Engineer: The target is an HPt domain-containing protein from Pseudomonadota.

Target sequence: MANSKHKQLDAINLSHGARVLGDEKTAKDLLAMFIQKLPIYQDEIHGHVAKQRFLELKEAIHGLKGATCYTSTPLLHAKVGEIDAFLSSNQFAIAPRETEKQQLVKLIAAMDHHIDDLQAHYEILIKS

Starting minibinder sequence: SLSEEEKETIRRLIEIVEEYLRRIERSPPSEDIERLRRALLRILEDLEEALDSESPELYEEVSDVDEFLEIFEELIDRAIQ

Here is the predicted structure of the unmutated complex.
Amino acid sequence: MANSKHKQLDAINLSHGARVLGDEKTAKDLLAMFIQKLPIYQDEIHGHVAKQRFLELKEAIHGLKGATCYTSTPLLHAKVGEIDAFLSSNQFAIAPRETEKQQLVKLIAAMDHHIDDLQAHYEILIKS
Amino acid sequence: SLSEEEKETIRRLIEIVEEYLRRIERSPPSEDIERLRRALLRILEDLEEALDSESPELYEEVSDVDEFLEIFEELIDRAIQ
Repeated sequence: MANSKHKQLDAINLSHGARVLGDEKTAKDLLAMFIQKLPIYQDEIHGHVAKQRFLELKEAIHGLKGATCYTSTPLLHAKVGEIDAFLSSNQFAIAPRETEKQQLVKLIAAMDHHIDDLQAHYEILIKS
Repeated sequence: SLSEEEKETIRRLIEIVEEYLRRIERSPPSEDIERLRRALLRILEDLEEALDSESPELYEEVSDVDEFLEIFEELIDRAIQ
């Protein structure tokens, strides 16, 4: 990149969320509700991975990507989008090999790390 | 451009948002109701732009927001009761 302006995506960006939704309190309330639902999304995704229910997994990942559109969580949105694109790739969609399945496990583990980081940022946010 | 399936997906999401707006309009006015109405109108604008433009990029931004709309519905329920 000749003139790199890449910046790290924030785990939480309430300033942007408030601009998109028109109100900071609405953005905070939606973020709080999303955070409380995260373990449910994770449990569903982990179950589909463990049982190799890849159609159901794709649907759950689509749902989580959609949930993150308006929750002020740009880093998680981007990471879930990467998983969504991977599951929709021709190689995975037609016949995932063991290498694609191993890559999926790595992507889900990375998502889990970003969820942990998001929850830690949120805990700091609500204590300040 | 978008496929007919993709356009139908956006139309169903628009119907959900419009239903939420109608529910809010029937509710007594409050500060909470007004801020939720503003947010819903902005989401509706995003959906309408994706449908009208038939942009694959905009579609990707708003597709599968049903899960988010379920979260939003809970917030509406709290604001009404």

Analyst: All structures and changes in binding here come from prediction, not measurement.

Engineer: What do the binder edits E34R, R42N and L75K do? Glu34 has no steady contact, Arg42 hydrogen-bonds to the backbone of target Arg19, and Leu75 rests against target Asp29, Leu30 and Met33.

Analyst: The mutant scores far below the starting design, which remains the baseline. Binder Asn42 bonds to the backbone of target Val20, and Lys75 pairs with target Asp29, which loses its salt bridge to binder Arg35. A charge beside hydrophobic residues may be costly, but no edit is isolated.

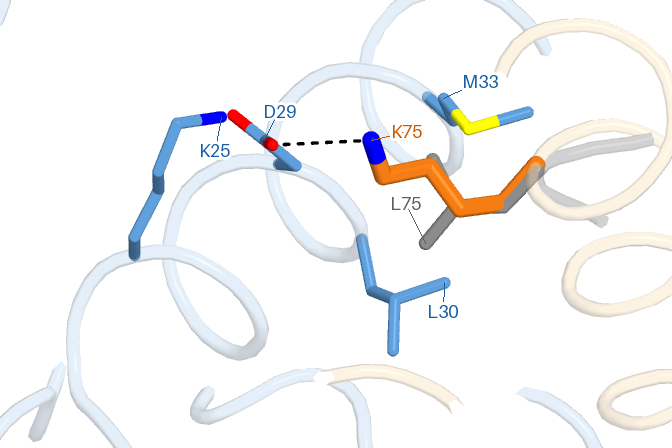
L75K beside target Lys25, Asp29, Leu30 and Met33, with the old side chain gray, the new one orange and target residues blue. In every panel, a dashed line is a polar contact in that particular model; the text counts only contacts that most of the models share.

Engineer: What about V65A, F72L and R78K? Val65 lies against target Cys69 and Tyr70, Phe72 against target Leu30, and Arg78 against target Met33.

Analyst: This mutant is predicted to bind more weakly. Leu72 still reaches target Leu30, but Ala65 only grazes target Gly66, and Lys78 hardly meets target Met33. The smaller side chains probably fill the interface less well.

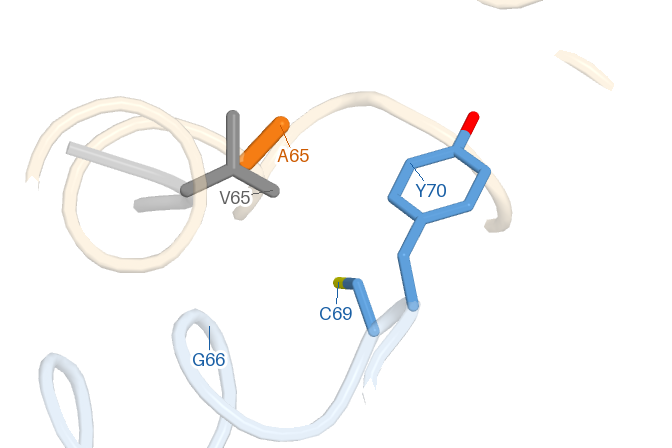
V65A with target Gly66, Cys69 and Tyr70.

Engineer: And E15A, D46M and E67P? Glu15 makes no lasting contact, Asp46 hydrogen-bonds to target Tyr70, and Glu67 bonds to target Tyr41 while touching target Gly63 and Ala67.

Analyst: Together they are predicted to be advantageous, and all three enter the baseline. Met46 lies against target Val20 and Tyr70, Pro67 covers target Gly63, Gly66 and Ala67, and binder Glu61 gains a backbone hydrogen bond to target Tyr70. Nonpolar side chains may suit these uncharged surfaces better than acids do, though no single edit can take the credit.

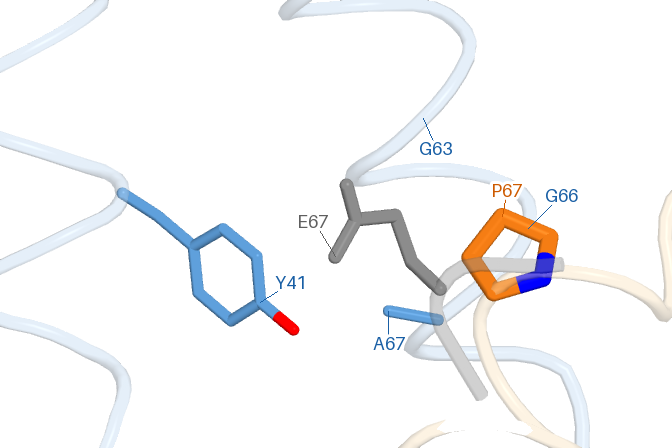
E67P with target Tyr41, Gly63, Gly66 and Ala67.

Engineer: How do R42Y, E74D and R78W fare? Arg42 bonds to the target backbone at Arg19 and Val20, Glu74 pairs with target Lys37, and Arg78 contacts target Met33 and Gln36.

Analyst: They are strongly disfavored by the calculation. No reliable bound arrangement emerges, so contacts cannot explain the result.

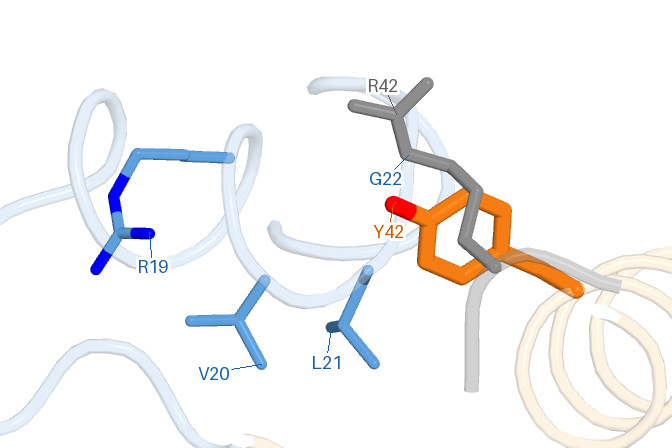
R42Y with target Arg19, Val20, Leu21 and Gly22.

Engineer: What about F72Y alone? Phe72 sits against target Leu30.

Analyst: It scores below the baseline. Tyr72 keeps that contact, and binder Ile71 gains one with target Met33, so the contacts give no clear cause. Perhaps the added hydroxyl is awkward in nonpolar surroundings.

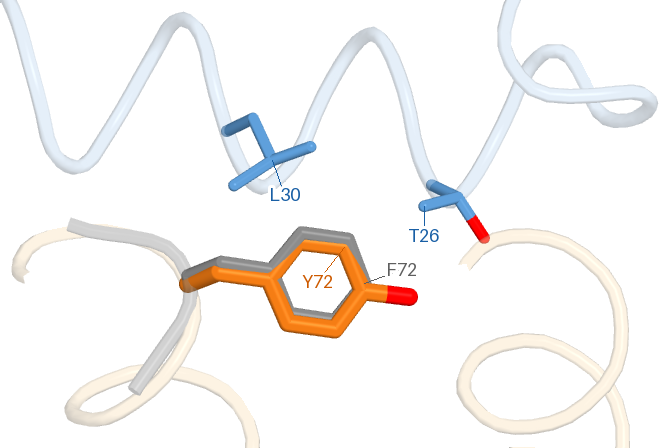
F72Y with target Thr26 and Leu30.

Engineer: Take R35L, P67I and F68L. Arg35 forms salt bridges with target Asp23 and Asp29, Pro67 covers the target's glycine patch, and Phe68 touches target Leu30, Ala67, Tyr70 and Thr71.

Analyst: Much weaker binding is predicted. Leu35 cannot form the salt bridges, Ile67 trades target Gly66 for Tyr41, and Leu68 loses target Ala67 and Thr71. Lost charge pairing and poorer packing could both contribute.

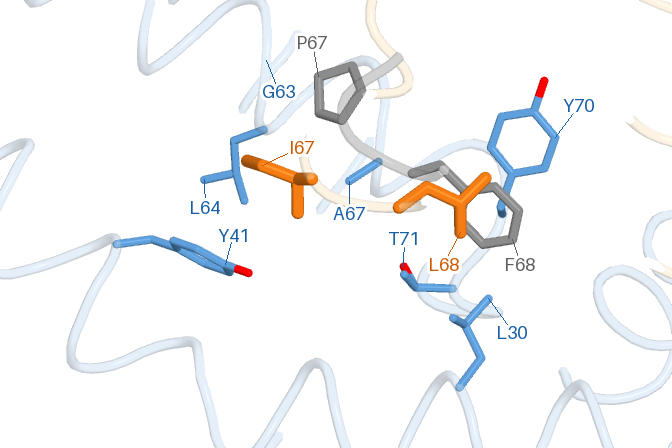
F68L and P67I with target Leu30, Tyr41, Gly63, Ala67, Tyr70 and Thr71.

Engineer: What does L36Q do? Leu36 only brushes target Thr26.

Analyst: It is favored by the calculation and joins the baseline. Gln36 also just brushes Thr26, so its own contacts do not explain the gain. The effect may be indirect: binder Asp32 now pairs with target Lys25, binder Arg35 no longer holds its positive charge close to that lysine, and binder Asp64 settles against target His62.

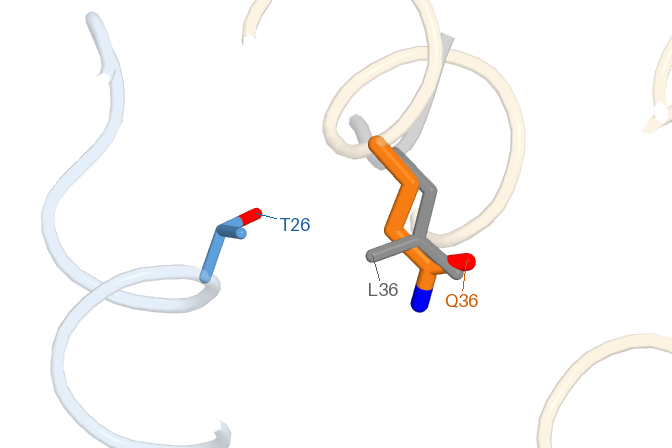
L36Q with target Thr26.

Engineer: How about E34R, R38K and L75K? Glu34 has no stable partner on the target, Arg38 grazes target Leu21, and Leu75 contacts target Asp29, Leu30 and Met33.

Analyst: The set is predicted to be damaging. Lys38 bonds to the backbone of target Gly22 and Lys75 pairs with target Asp29, while binder Asp32 loses target Lys25. The new polar contacts apparently fail to repay what is given up.

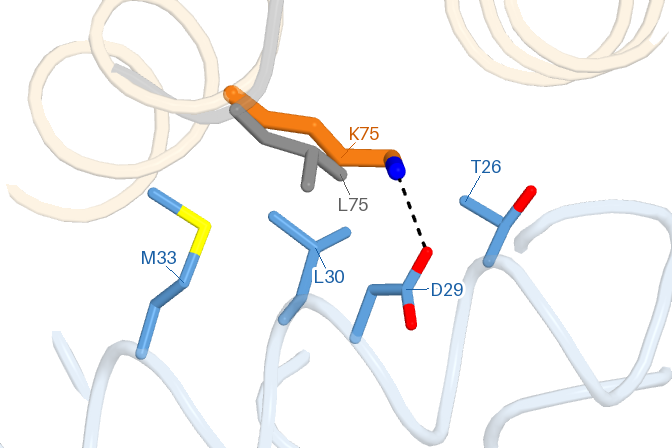
L75K with target Thr26, Asp29, Leu30 and Met33.

Engineer: And D32Q, Q36N and A39I? Asp32 pairs with target Lys25, Gln36 skims target Thr26, and Ala39 sits against target Leu21.

Analyst: This mutant falls far below the baseline, with no dependable placement on the target. Isoleucine might crowd Leu21, and glutamine cannot form a salt bridge, but both explanations are conjecture.

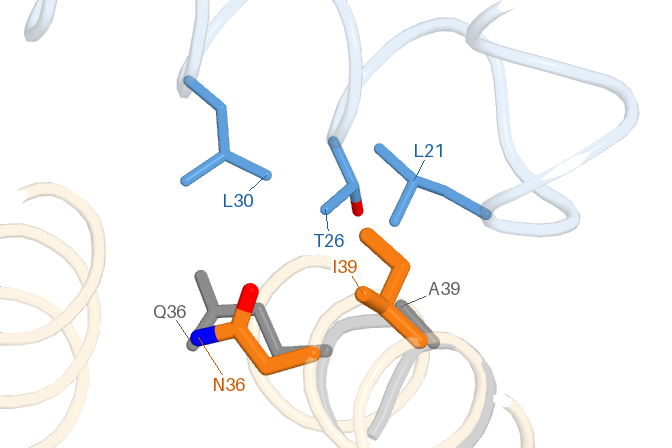
A39I and Q36N, superimposed on the baseline's pose, with target Leu21, Thr26 and Leu30.

Engineer: What happens with A39E, M46L and P67A? Ala39 touches target Leu21, Met46 touches target Tyr70, and Pro67 spans target Gly63, Gly66 and Ala67.

Analyst: The calculation heavily disfavors them and leaves the binding geometry uncertain. An acid facing Leu21 is one possible cause, and thinner coverage of the glycine patch is another.

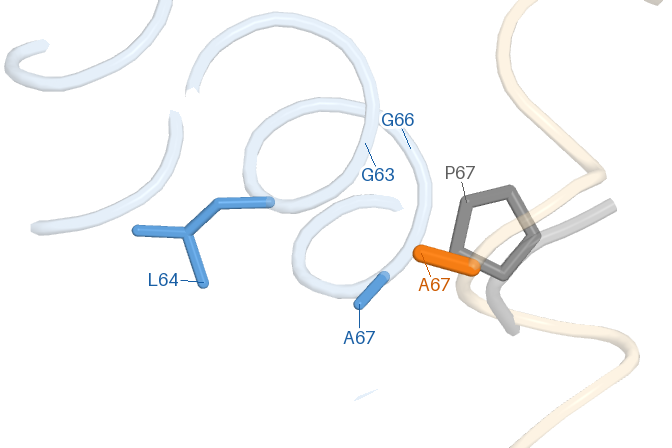
P67A with target Gly63, Leu64, Gly66 and Ala67.

Engineer: What about L75K by itself? Leu75 lies across target Asp29, Leu30 and Met33.

Analyst: The mutant is predicted to bind more weakly. Lys75 keeps those neighbors and forms a salt bridge with Asp29, but it also approaches target Lys25, which loses its pairing with binder Asp32. Every mutant carrying this edit scores below its baseline, suggesting that a hydrophobic side chain is worth more here than the added salt bridge.

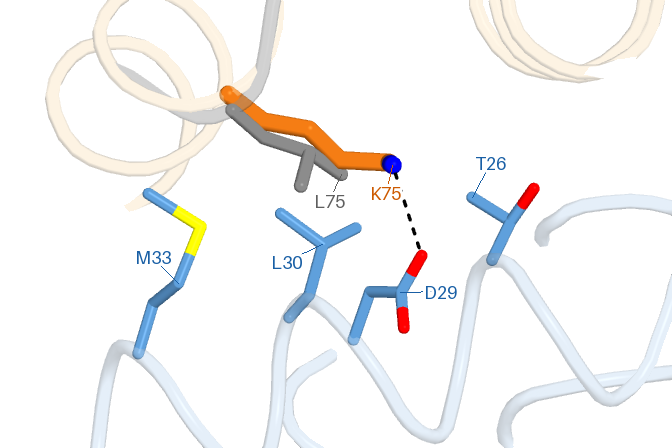
L75K with target Thr26, Asp29, Leu30 and Met33.

Engineer: Consider R35E, D64G and F68L. Arg35 pairs with target Asp23, Asp64 engages target His62 and Lys65, and Phe68 sits among target Leu30, Ala67, Tyr70 and Thr71.

Analyst: These are predicted to be very damaging. Glu35 pairs with target Lys25 but faces the like charge of Asp23, Gly64 gives up both polar partners, and Leu68 loses target Leu30 and Thr71. Any of these changes could contribute.

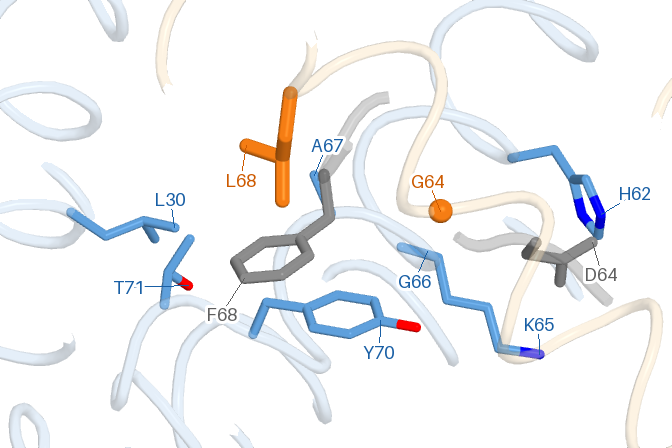
F68L and D64G with target Leu30, His62, Lys65, Ala67, Tyr70 and Thr71.

Engineer: And R42N alone? Arg42 bonds to the backbone of target Arg19 and leans on target Leu21 and Gly22.

Analyst: It is predicted to be tolerated, scoring about level with the baseline, which keeps arginine. Asn42 bonds to the target backbone at Val20 and Leu21, so one hydrogen-bond donor seems able to replace another.

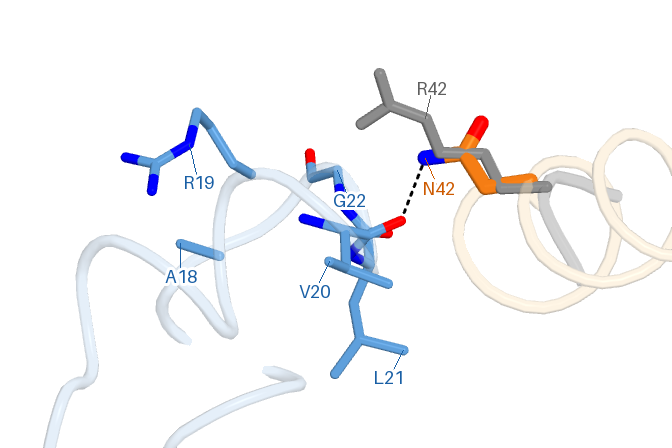
R42N with target Arg19, Val20, Leu21 and Gly22.

Engineer: What does F68E do? The Phe68 ring contacts target Leu30, Ala67, Tyr70 and Thr71.

Analyst: It scores far below the baseline, and the binder can no longer be placed with confidence. The likely reason is that a carboxylate is costly to remove from water and cannot replace a ring on this largely nonpolar patch.

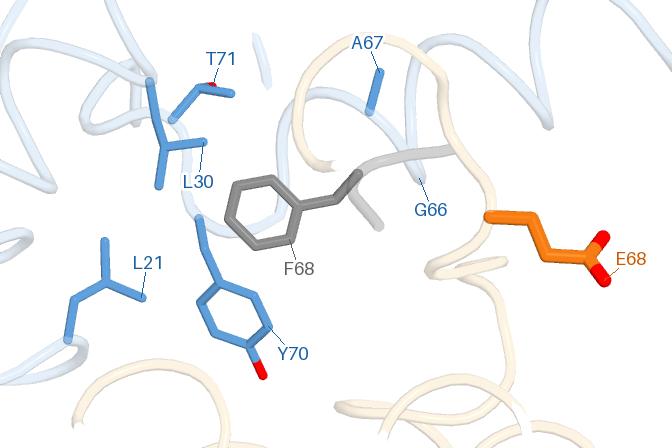
F68E, superimposed on the baseline's pose, with target Leu21, Leu30, Ala67, Tyr70 and Thr71.

Engineer: How do R42A, I71N and E74R fare? Arg42 bonds to the target backbone, Ile71 touches target Met33, Phe34 and Lys37, and Glu74 pairs with that lysine.

Analyst: They are predicted to be severely damaging, and no trustworthy complex results. Alanine has no side-chain donor, asparagine is polar, and arginine could repel Lys37, but their separate effects are unknown.

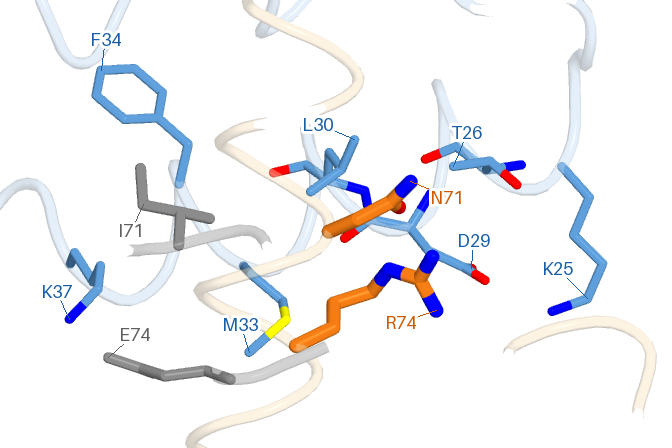
I71N and E74R, superimposed on the baseline's pose, with target Leu30, Met33, Phe34 and Lys37.

Engineer: What about D32E, R42Y and E74L? Asp32 pairs with target Lys25, Arg42 bonds to the backbone of target Arg19, and Glu74 pairs with target Lys37.

Analyst: This mutant is predicted to bind far more weakly. Glu32 stays near the negative charge of target Asp29, Tyr42 rests on target Leu21 and Gly22, and Leu74 rests on target Met33 and Lys37. The salt bridges and hydrogen bond disappear, and packing alone probably cannot compensate.

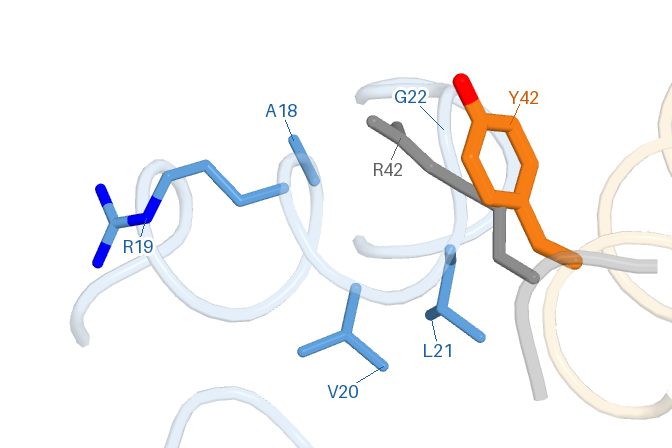
R42Y with target Arg19, Val20, Leu21 and Gly22.

Engineer: And R42D? Arg42 lies along target Leu21 and Gly22, bonding to the backbone of target Arg19.

Analyst: The calculation disfavors it. Asp42 makes only glancing contact with target Val20, Leu21 and Gly22. Unlike arginine and asparagine, a charged aspartate side chain cannot donate a hydrogen bond to backbone carbonyls, which plausibly explains the difference.

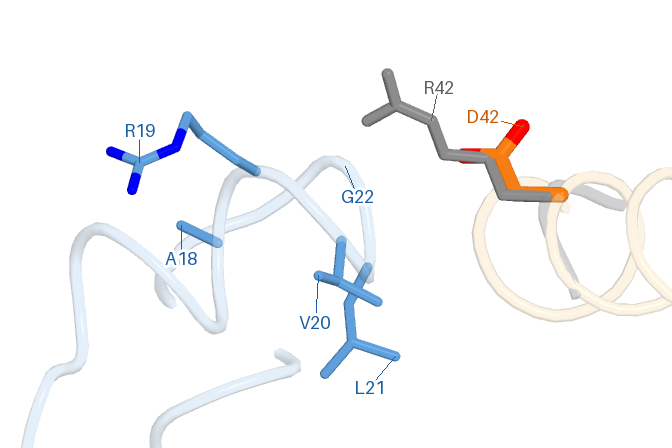
R42D with target Arg19, Val20, Leu21 and Gly22.

Engineer: Which design comes out best overall?

Analyst: The one carrying E15A, L36Q, D46M and E67P. It is predicted to bind more tightly than the starting design, with a confidently modelled interface.

Final sequence: SLSEEEKETIRRLIAIVEEYLRRIERSPPSEDIERQRRALLRILEMLEEALDSESPELYEEVSDVDPFLEIFEELIDRAIQ

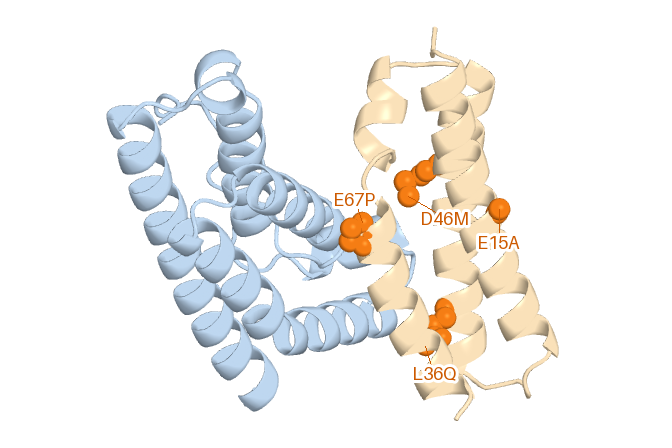
The final complex, with the target pale blue, the binder pale orange and side chains that differ from the start as orange spheres.

Engineer: What does this target want from a binder?

Analyst: The predictions favor a hydrophobic face on the binder's fourth helix, where Val65, Pro67, Phe68, Ile71, Phe72 and Leu75 cover target Leu30, Met33, Tyr70 and the glycine patch. Single edits support phenylalanine at 68 most strongly, along with phenylalanine at 72 and leucine at 75. On the binder's second helix, they favor glutamine over leucine at 36 and a hydrogen-bond donor, arginine or asparagine, at 42.

Evidence for the binder's small Ala39 and nonpolar Met46, Val65, Pro67 and Ile71 comes only from combined edits. The same holds for the salt bridges from binder Asp32, Arg35, Asp64 and Glu74 to target Lys25, Asp23, Lys65 and Lys37, respectively. The predictions argue against an acid at binder position 42 or 68, tyrosine at 72, and lysine at 75, even though that lysine makes a new salt bridge.